# Designing a minibinder against Cx9C motif-containing protein 4

Our target was mitochondrial Cx9C motif-containing protein 4 from leotiomyceta.

Target sequence: MQNNSDITKGLEQDLKTDPPCHPRACAIQDCLQKSNYKEERCQKEVDALYECCNAFYQKNGDDASTVSCPKASLLRLKMKQRAVSSKKN

Starting binder: NLLEEIAAFENPSAEDLHELINEASDAELVRIIPFLVRFARRRGRPEIAEQLEQYLKQGGGSADILFAFLARIVQ

Co-folded model of the target and the binder:
Amino acid sequence: MQNNSDITKGLEQDLKTDPPCHPRACAIQDCLQKSNYKEERCQKEVDALYECCNAFYQKNGDDASTVSCPKASLLRLKMKQRAVSSKKN
Amino acid sequence: NLLEEIAAFENPSAEDLHELINEASDAELVRIIPFLVRFARRRGRPEIAEQLEQYLKQGGGSADILFAFLARIVQ
């Protein structure tokens, strides 16, 4: 019943918040405060948000929206870009 | 053009800002931050407005982070 896999844990619950995925946005902001706004230190939290966003679109369709998430086409682009950028530099 | 759309918004809504972040190029994203700062203050979230200003001063401006700030402001 508790979290067991960080990013996927609580995903069903986070899809039901208002707005959907909002708790993962909160986690990013908390991380920024702790890291003196060095977003490269908060990339796991960004990935967690985008995992929730991906699930949101799988569940509700690409025409749905939440202010917590990029639109579906941008989300896919960003997830590809992030995988490349995080390996390179 | 995105800048003209921004200038036409006196009090942009969360949905207006969400659309702007979705459509902005990397260079344009930094220009959205002052509108997010004003939006946070209008929503009674001056602590988030200050965080956005600090983020900007540190050279920030990625869409990933702006979506997170927008979501925080609306809750």

Nothing here was measured; every structure and outcome was a prediction.

## The central helix and its flanks

We began with binder serine 62 to lysine and aspartate 64 to tryptophan. Ser62 had hydrogen-bonded to target Glu39, while Asp64 had touched target Val46, Tyr50 and Arg82. Under this variant, interaction was predicted to be disfavoured. Lys62 formed a salt bridge with Glu39, but Trp64 turned toward target Ile28 and Leu32, perhaps crowding its neighbours. The starting design remained our reference, the one to beat.

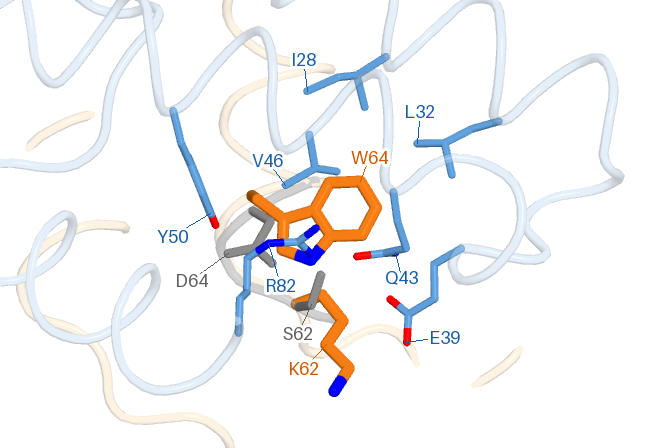
Serine 62 to lysine and aspartate 64 to tryptophan, old side chains gray and new orange, with target Leu32, Glu39 and Tyr50 in blue. These views use one predicted model apiece and draw its polar contacts as dashes; some don't hold up in repeat predictions, and the text doesn't count them.

Next came asparagine 22 to glutamine, glutamine 58 to alanine and phenylalanine 69 to leucine. The originals had touched, respectively, target Lys71, Tyr37, and Gln29 with Leu32. These substitutions likely made a tighter binder, which became the reference. Gln22 additionally reached target Pro70 and Leu74, while the smaller Ala58 and Leu69 kept their partners. Any of the three could have helped.

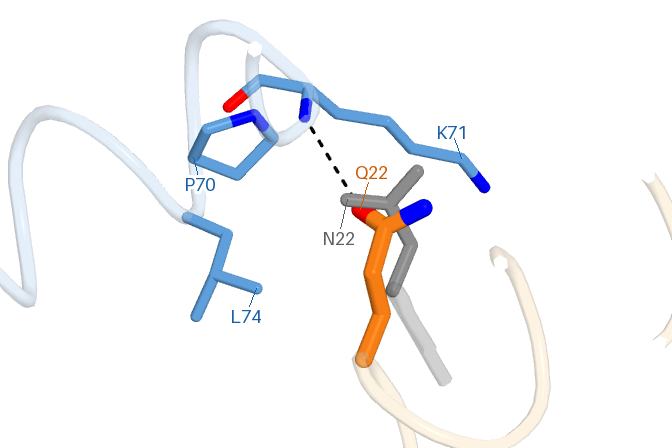
Asparagine 22 to glutamine, beside target Pro70, Lys71 and Leu74.

Glutamine 22 to aspartate and alanine 58 to methionine revisited the contacts around target Lys71 and Tyr37. This complex was likely looser than the reference. Asp22 held Lys71 but lost Pro70 and Leu74, and Met58 found no new partner. Either substitution could have been responsible.

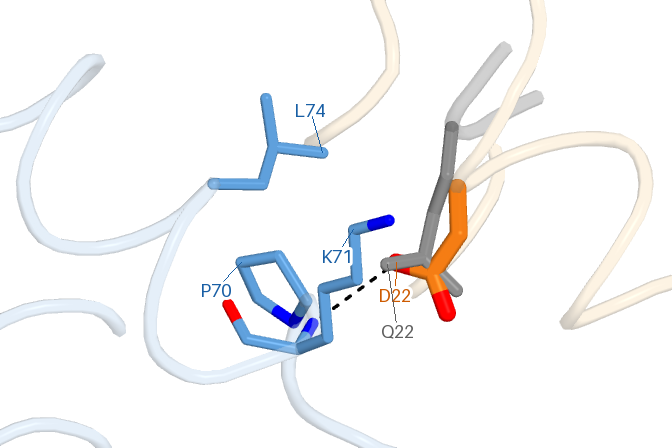
Glutamine 22 to aspartate, beside target Pro70, Lys71 and Leu74.

Glutamine 51 to aspartate came with glutamine 75 to methionine. Gln51 had lain against target Gln29, Gln33 and Tyr37, and Gln75 had hydrogen-bonded to target His22. Afterwards, predicted affinity was about the same, so the reference stayed. Asp51 hydrogen-bonded to all three neighbours, while Met75 merely rested against His22. A gain may have offset a loss.

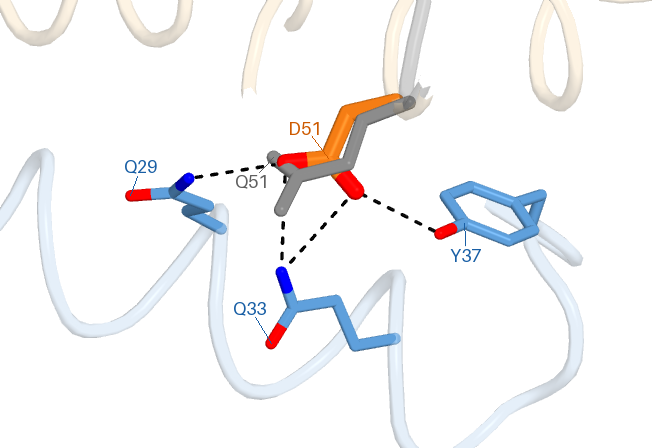
Glutamine 51 to aspartate, among target Gln29, Gln33 and Tyr37.

Then came aspartate 64 to tyrosine, leucine 69 to tryptophan and valine 74 to glutamate. Asp64 had paired with target Lys78 and Arg82, Leu69 had touched target Gln29 and Leu32, and Val74 had met target Val67. Honestly, this variant looked like a large step backward in the prediction. Tyr64 lost the salt bridges, Trp69 traded Leu32 for target Tyr37, and Glu74 had no lasting partner. Extra bulk and a charge at a nonpolar contact were both plausible causes.

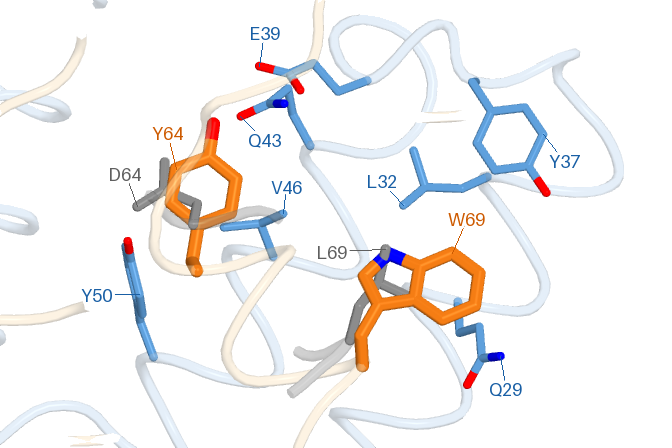
Aspartate 64 to tyrosine and leucine 69 to tryptophan, near target Gln29, Tyr37, Val46 and Tyr50.

Histidine 18 to tryptophan and tyrosine 55 to asparagine replaced hydrogen-bond partners of the target's Cys69 backbone and Glu39, respectively. Consider this pair, which tended to worsen modelled binding greatly. Trp18 lay against target Cys69 and Pro70 without the bond, and Asn55 kept its bond but lost its packing. Either loss might have mattered.

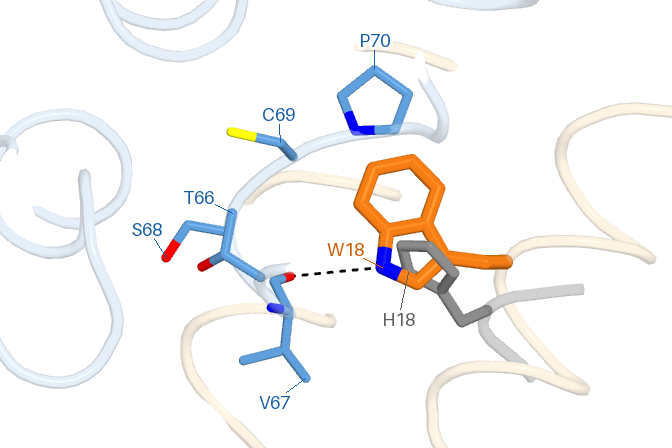
Histidine 18 to tryptophan, along target Thr66 to Pro70.

## The binder's tip and the Tyr50 patch

Valine 30 to arginine accompanied glutamine 75 to asparagine. Val30 had no stable target contact, and Gln75 had bonded to target His22. Under this variant, interaction was predicted to be favoured, and it became the reference. Asn75 gave up the bond but nestled against target Pro19 and His22, perhaps fitting better for being shorter. Arg30 found no partner, though an indirect contribution remained possible.

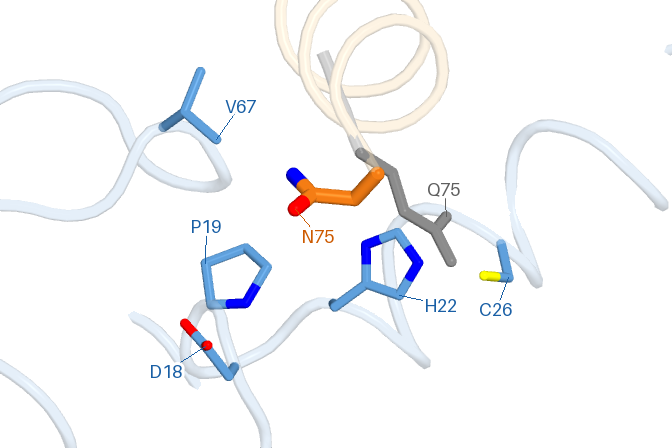
Glutamine 75 to asparagine, near target Pro19 and His22.

Glutamine 22 to asparagine came with aspartate 64 to serine. Gln22 had touched target Lys71 and Leu74; Asp64 had bonded to target Tyr50, Lys78 and Arg82. The pair likely made the binder tighter, and we carried both forward. Asn22 kept Lys71, and Ser64 lost those bonds but still sat against target Val46 and Tyr50. Meanwhile, binder Glu23 and Asp26 gained salt bridges to target Lys71 and Lys78, and binder His18 bonded to the target's Thr66 backbone. Those gains may have outweighed the losses.

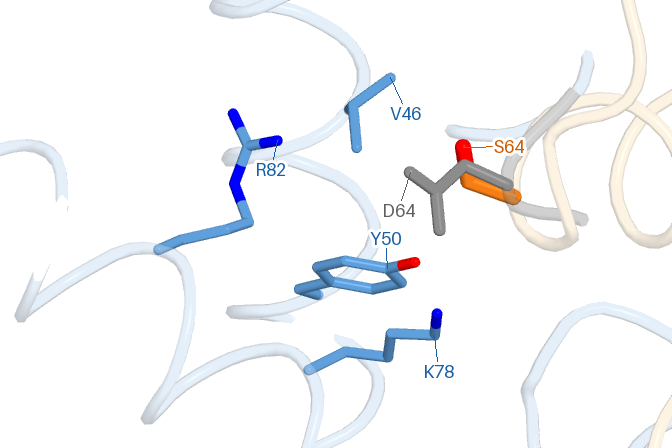
Aspartate 64 to serine, with target Val46, Tyr50, Lys78 and Arg82.

Next were serine 62 to arginine and alanine 68 to valine. Ser62 had bonded to target Glu39, and Ala68 had fitted against target Ala25 and Ile28. This complex was likely far looser than the reference. Arg62 lost the bond and brought positive charge near target Arg82, while Val68 put more bulk against the same partners, suggesting repulsion, crowding or both.

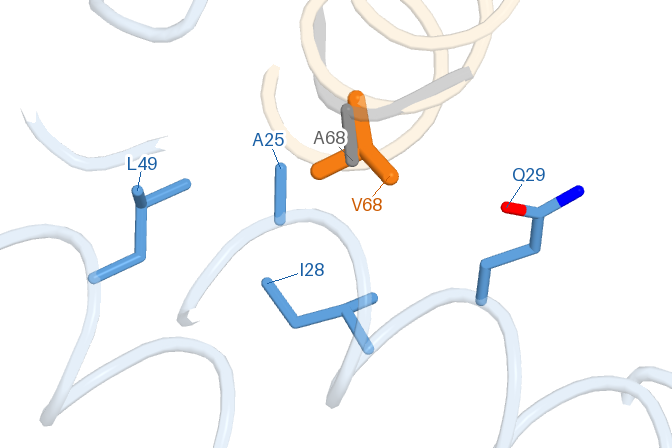
Alanine 68 to valine, facing target Ala25 and Ile28.

Glutamate 47 to aspartate, at a position without target contacts, joined serine 64 to aspartate, against target Val46 and Tyr50. Afterwards, computed affinity was lower. Asp47 stayed unengaged. Asp64 recovered its salt bridges, but binder Asp26 lost target Lys78, as though the two carboxylates competed for one lysine.

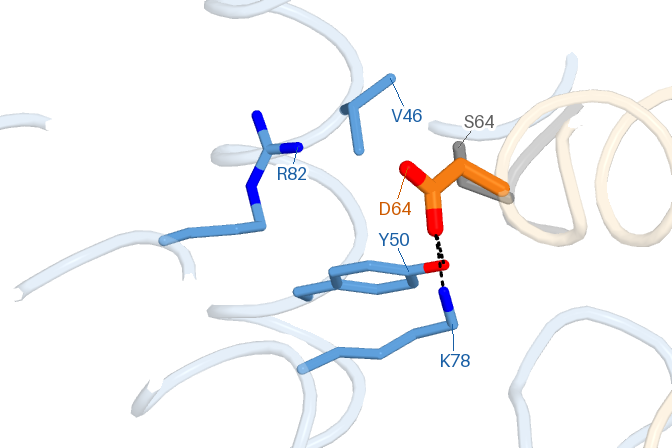
Serine 64 to aspartate, near target Tyr50, Lys78 and Arg82.

Another variant combined leucine 17 to methionine, alanine 63 to glutamine and serine 64 to aspartate. Only Ser64 had consistently touched the target, at Val46 and Tyr50. The prediction looked like a step backward. Gln63 and Asp64 both engaged target Lys78, and binder Asp26 again lost it, possibly a poor exchange.

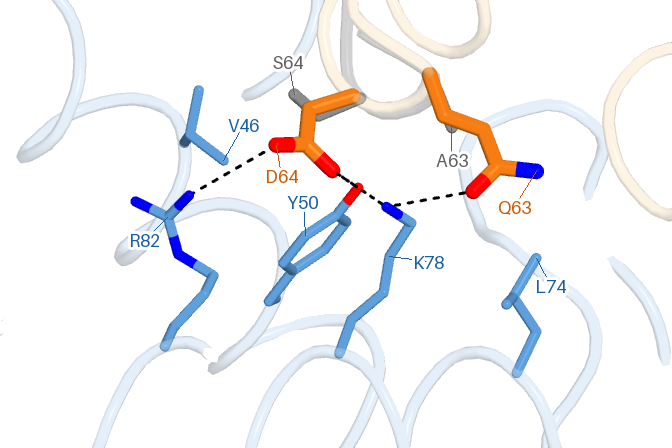
Alanine 63 to glutamine and serine 64 to aspartate, near target Tyr50, Lys78 and Arg82.

## Around target Gln29, Lys71 and Lys78

Leucine 17 to methionine then accompanied asparagine 22 to glutamine and glutamine 51 to threonine. Leu17 had no partner, Asn22 had held target Lys71, and Gln51 had hydrogen-bonded to target Gln29. Consider this trio, which tended to worsen predicted binding sharply. Gln22 added target Leu74, but Thr51 kept only target Tyr37, probably being too short to reach Gln29.

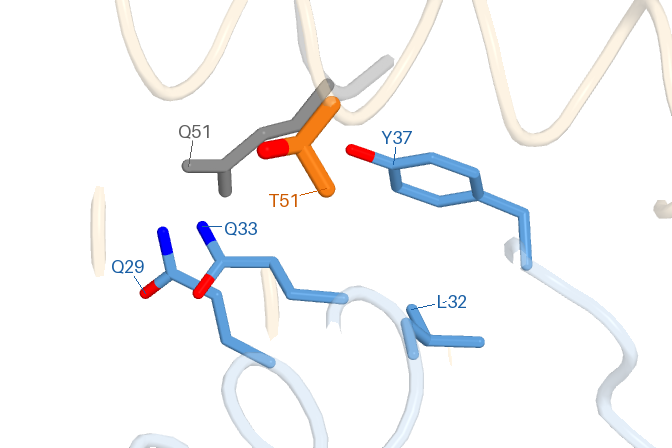
Glutamine 51 to threonine, near target Gln29, Gln33 and Tyr37.

What about just asparagine 22 to glutamine and glutamine 51 to threonine, at those same Lys71 and Gln29 contacts on the target? Interaction was predicted to be strongly disfavoured, so the penalty did not require Met17. Thr51 bonded to target Gln33, apparently no replacement for Gln29.

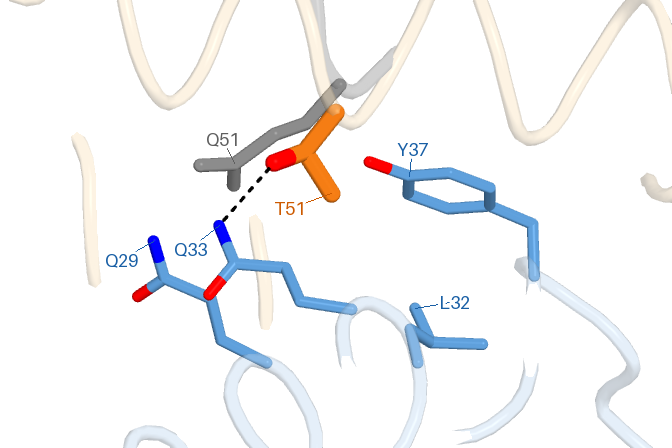
Glutamine 51 to threonine, with target Gln29, Leu32, Gln33 and Tyr37.

Glutamate 19 to aspartate, where there had been no lasting contact, came with asparagine 22 to glutamine, at target Lys71. These likely made the binder looser than the reference. Gln22 added target Leu74, but binder His18 lost target Thr66 and binder Phe67 lost target Cys69, hinting at poorer seating along that loop.

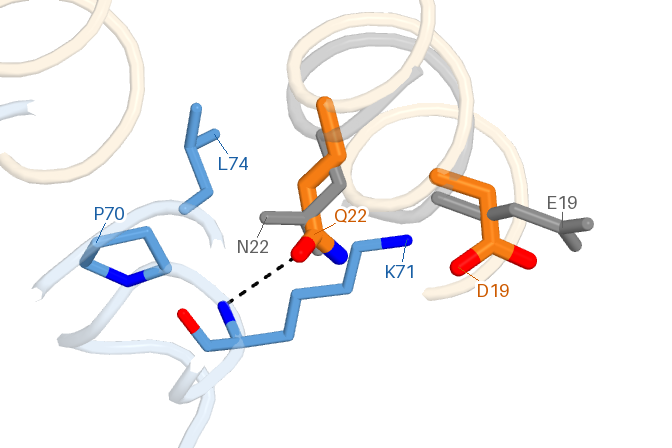
Glutamate 19 to aspartate and asparagine 22 to glutamine, with target Pro70, Lys71 and Leu74.

Then came leucine 17 to methionine, glutamine 51 to threonine and serine 64 to aspartate. Leu17 had been unengaged, while the others had met target Gln29 and Tyr50, respectively. This complex was likely much looser than the reference. Thr51 held only target Gln33, and Asp64 took target Lys78 from binder Asp26; both changes may have cost something.

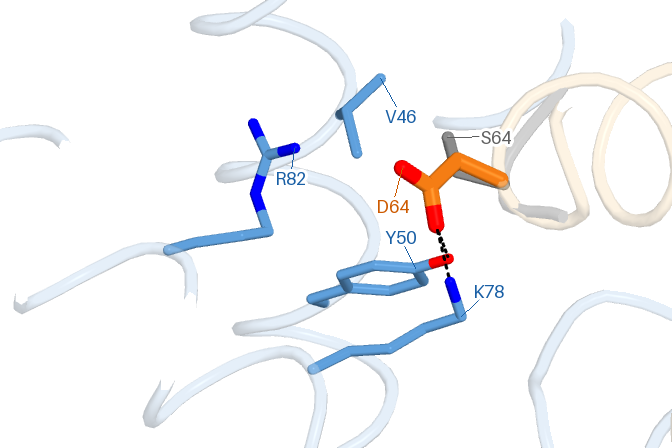
Serine 64 to aspartate, beside target Val46, Tyr50, Lys78 and Arg82.

Glutamine 51 to threonine and serine 64 to aspartate also came as a pair, altering those same contacts. Afterwards, expected affinity was far lower. Asp64 again paired with target Lys78, and Thr51 again missed target Gln29. Every Thr51 variant had fared very poorly, which implicated that substitution, though it was never tried alone.

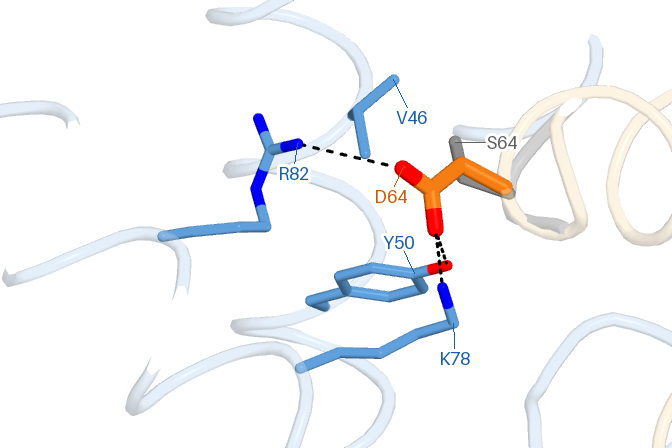
Serine 64 to aspartate, facing target Tyr50, Lys78 and Arg82.

Asparagine 22 to glutamine and aspartate 26 to proline changed the partners of target Lys71 and Lys78. Honestly, the modelled result looked like a big step backward. Gln22 kept Lys71, but Pro26 lost the salt bridge and, lacking a backbone amide hydrogen, may also have disturbed its helix.

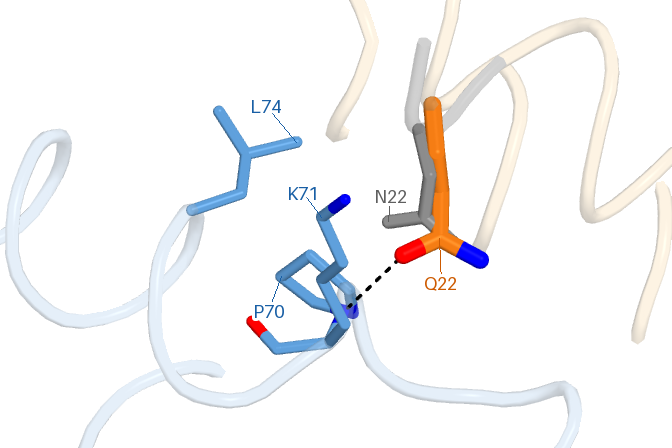
Asparagine 22 to glutamine, near target Pro70, Lys71 and Leu74.

Glutamate 19 to aspartate and alanine 63 to glutamine replaced two residues without stable target contacts. Consider this variant, which tended to worsen predicted binding. Asp19 stayed unengaged and Gln63 gained a hydrogen bond to target Lys78, so the contacts did not explain the decline.

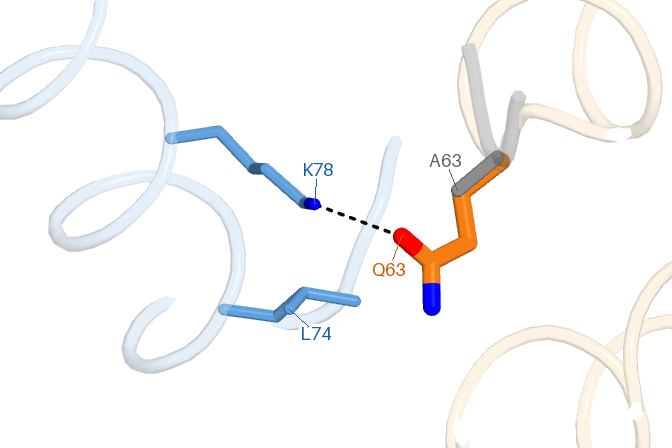
Alanine 63 to glutamine, near target Leu74 and Lys78.

## The whole interface

The best design, predicted to bind far better than the start, carried valine 30 to arginine, glutamine 58 to alanine, aspartate 64 to serine, phenylalanine 69 to leucine and glutamine 75 to asparagine. Position 22 had returned to asparagine.

Final binder: NLLEEIAAFENPSAEDLHELINEASDAELRRIIPFLVRFARRRGRPEIAEQLEQYLKAGGGSASILFALLARIVN

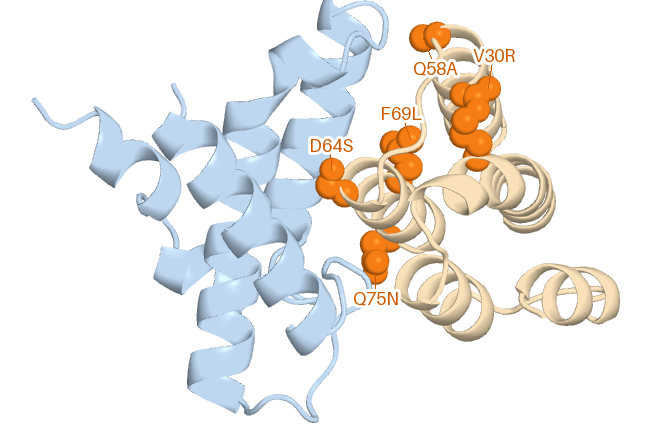
The final complex, target pale blue and binder pale orange, with side chains that differ from the start as orange spheres.

So what did this target want? The predictions favoured a nonpolar helical face, with binder Ile65, Phe67, Ala68, Leu69, Leu70, Ala71 and Val74 covering the target's Ala25 to Leu32 stretch and its Val67 loop. Around that face, they favoured hydrogen-bonding side chains: binder His18 and Asn22 for the target's loop backbone, Gln51 for target Gln29, and Tyr55 and Ser62 for target Glu39. They also favoured compact polar residues at binder positions 64 and 75, with acidic Glu23 and Asp26 meeting the target's lysines.

They disfavoured variants with aromatics or aspartate at binder position 64, positive charge at 62, added bulk at 18, 68 or 69, threonine at 51 or proline at 26. Since substitutions always came in groups, each of these preferences remained an inference.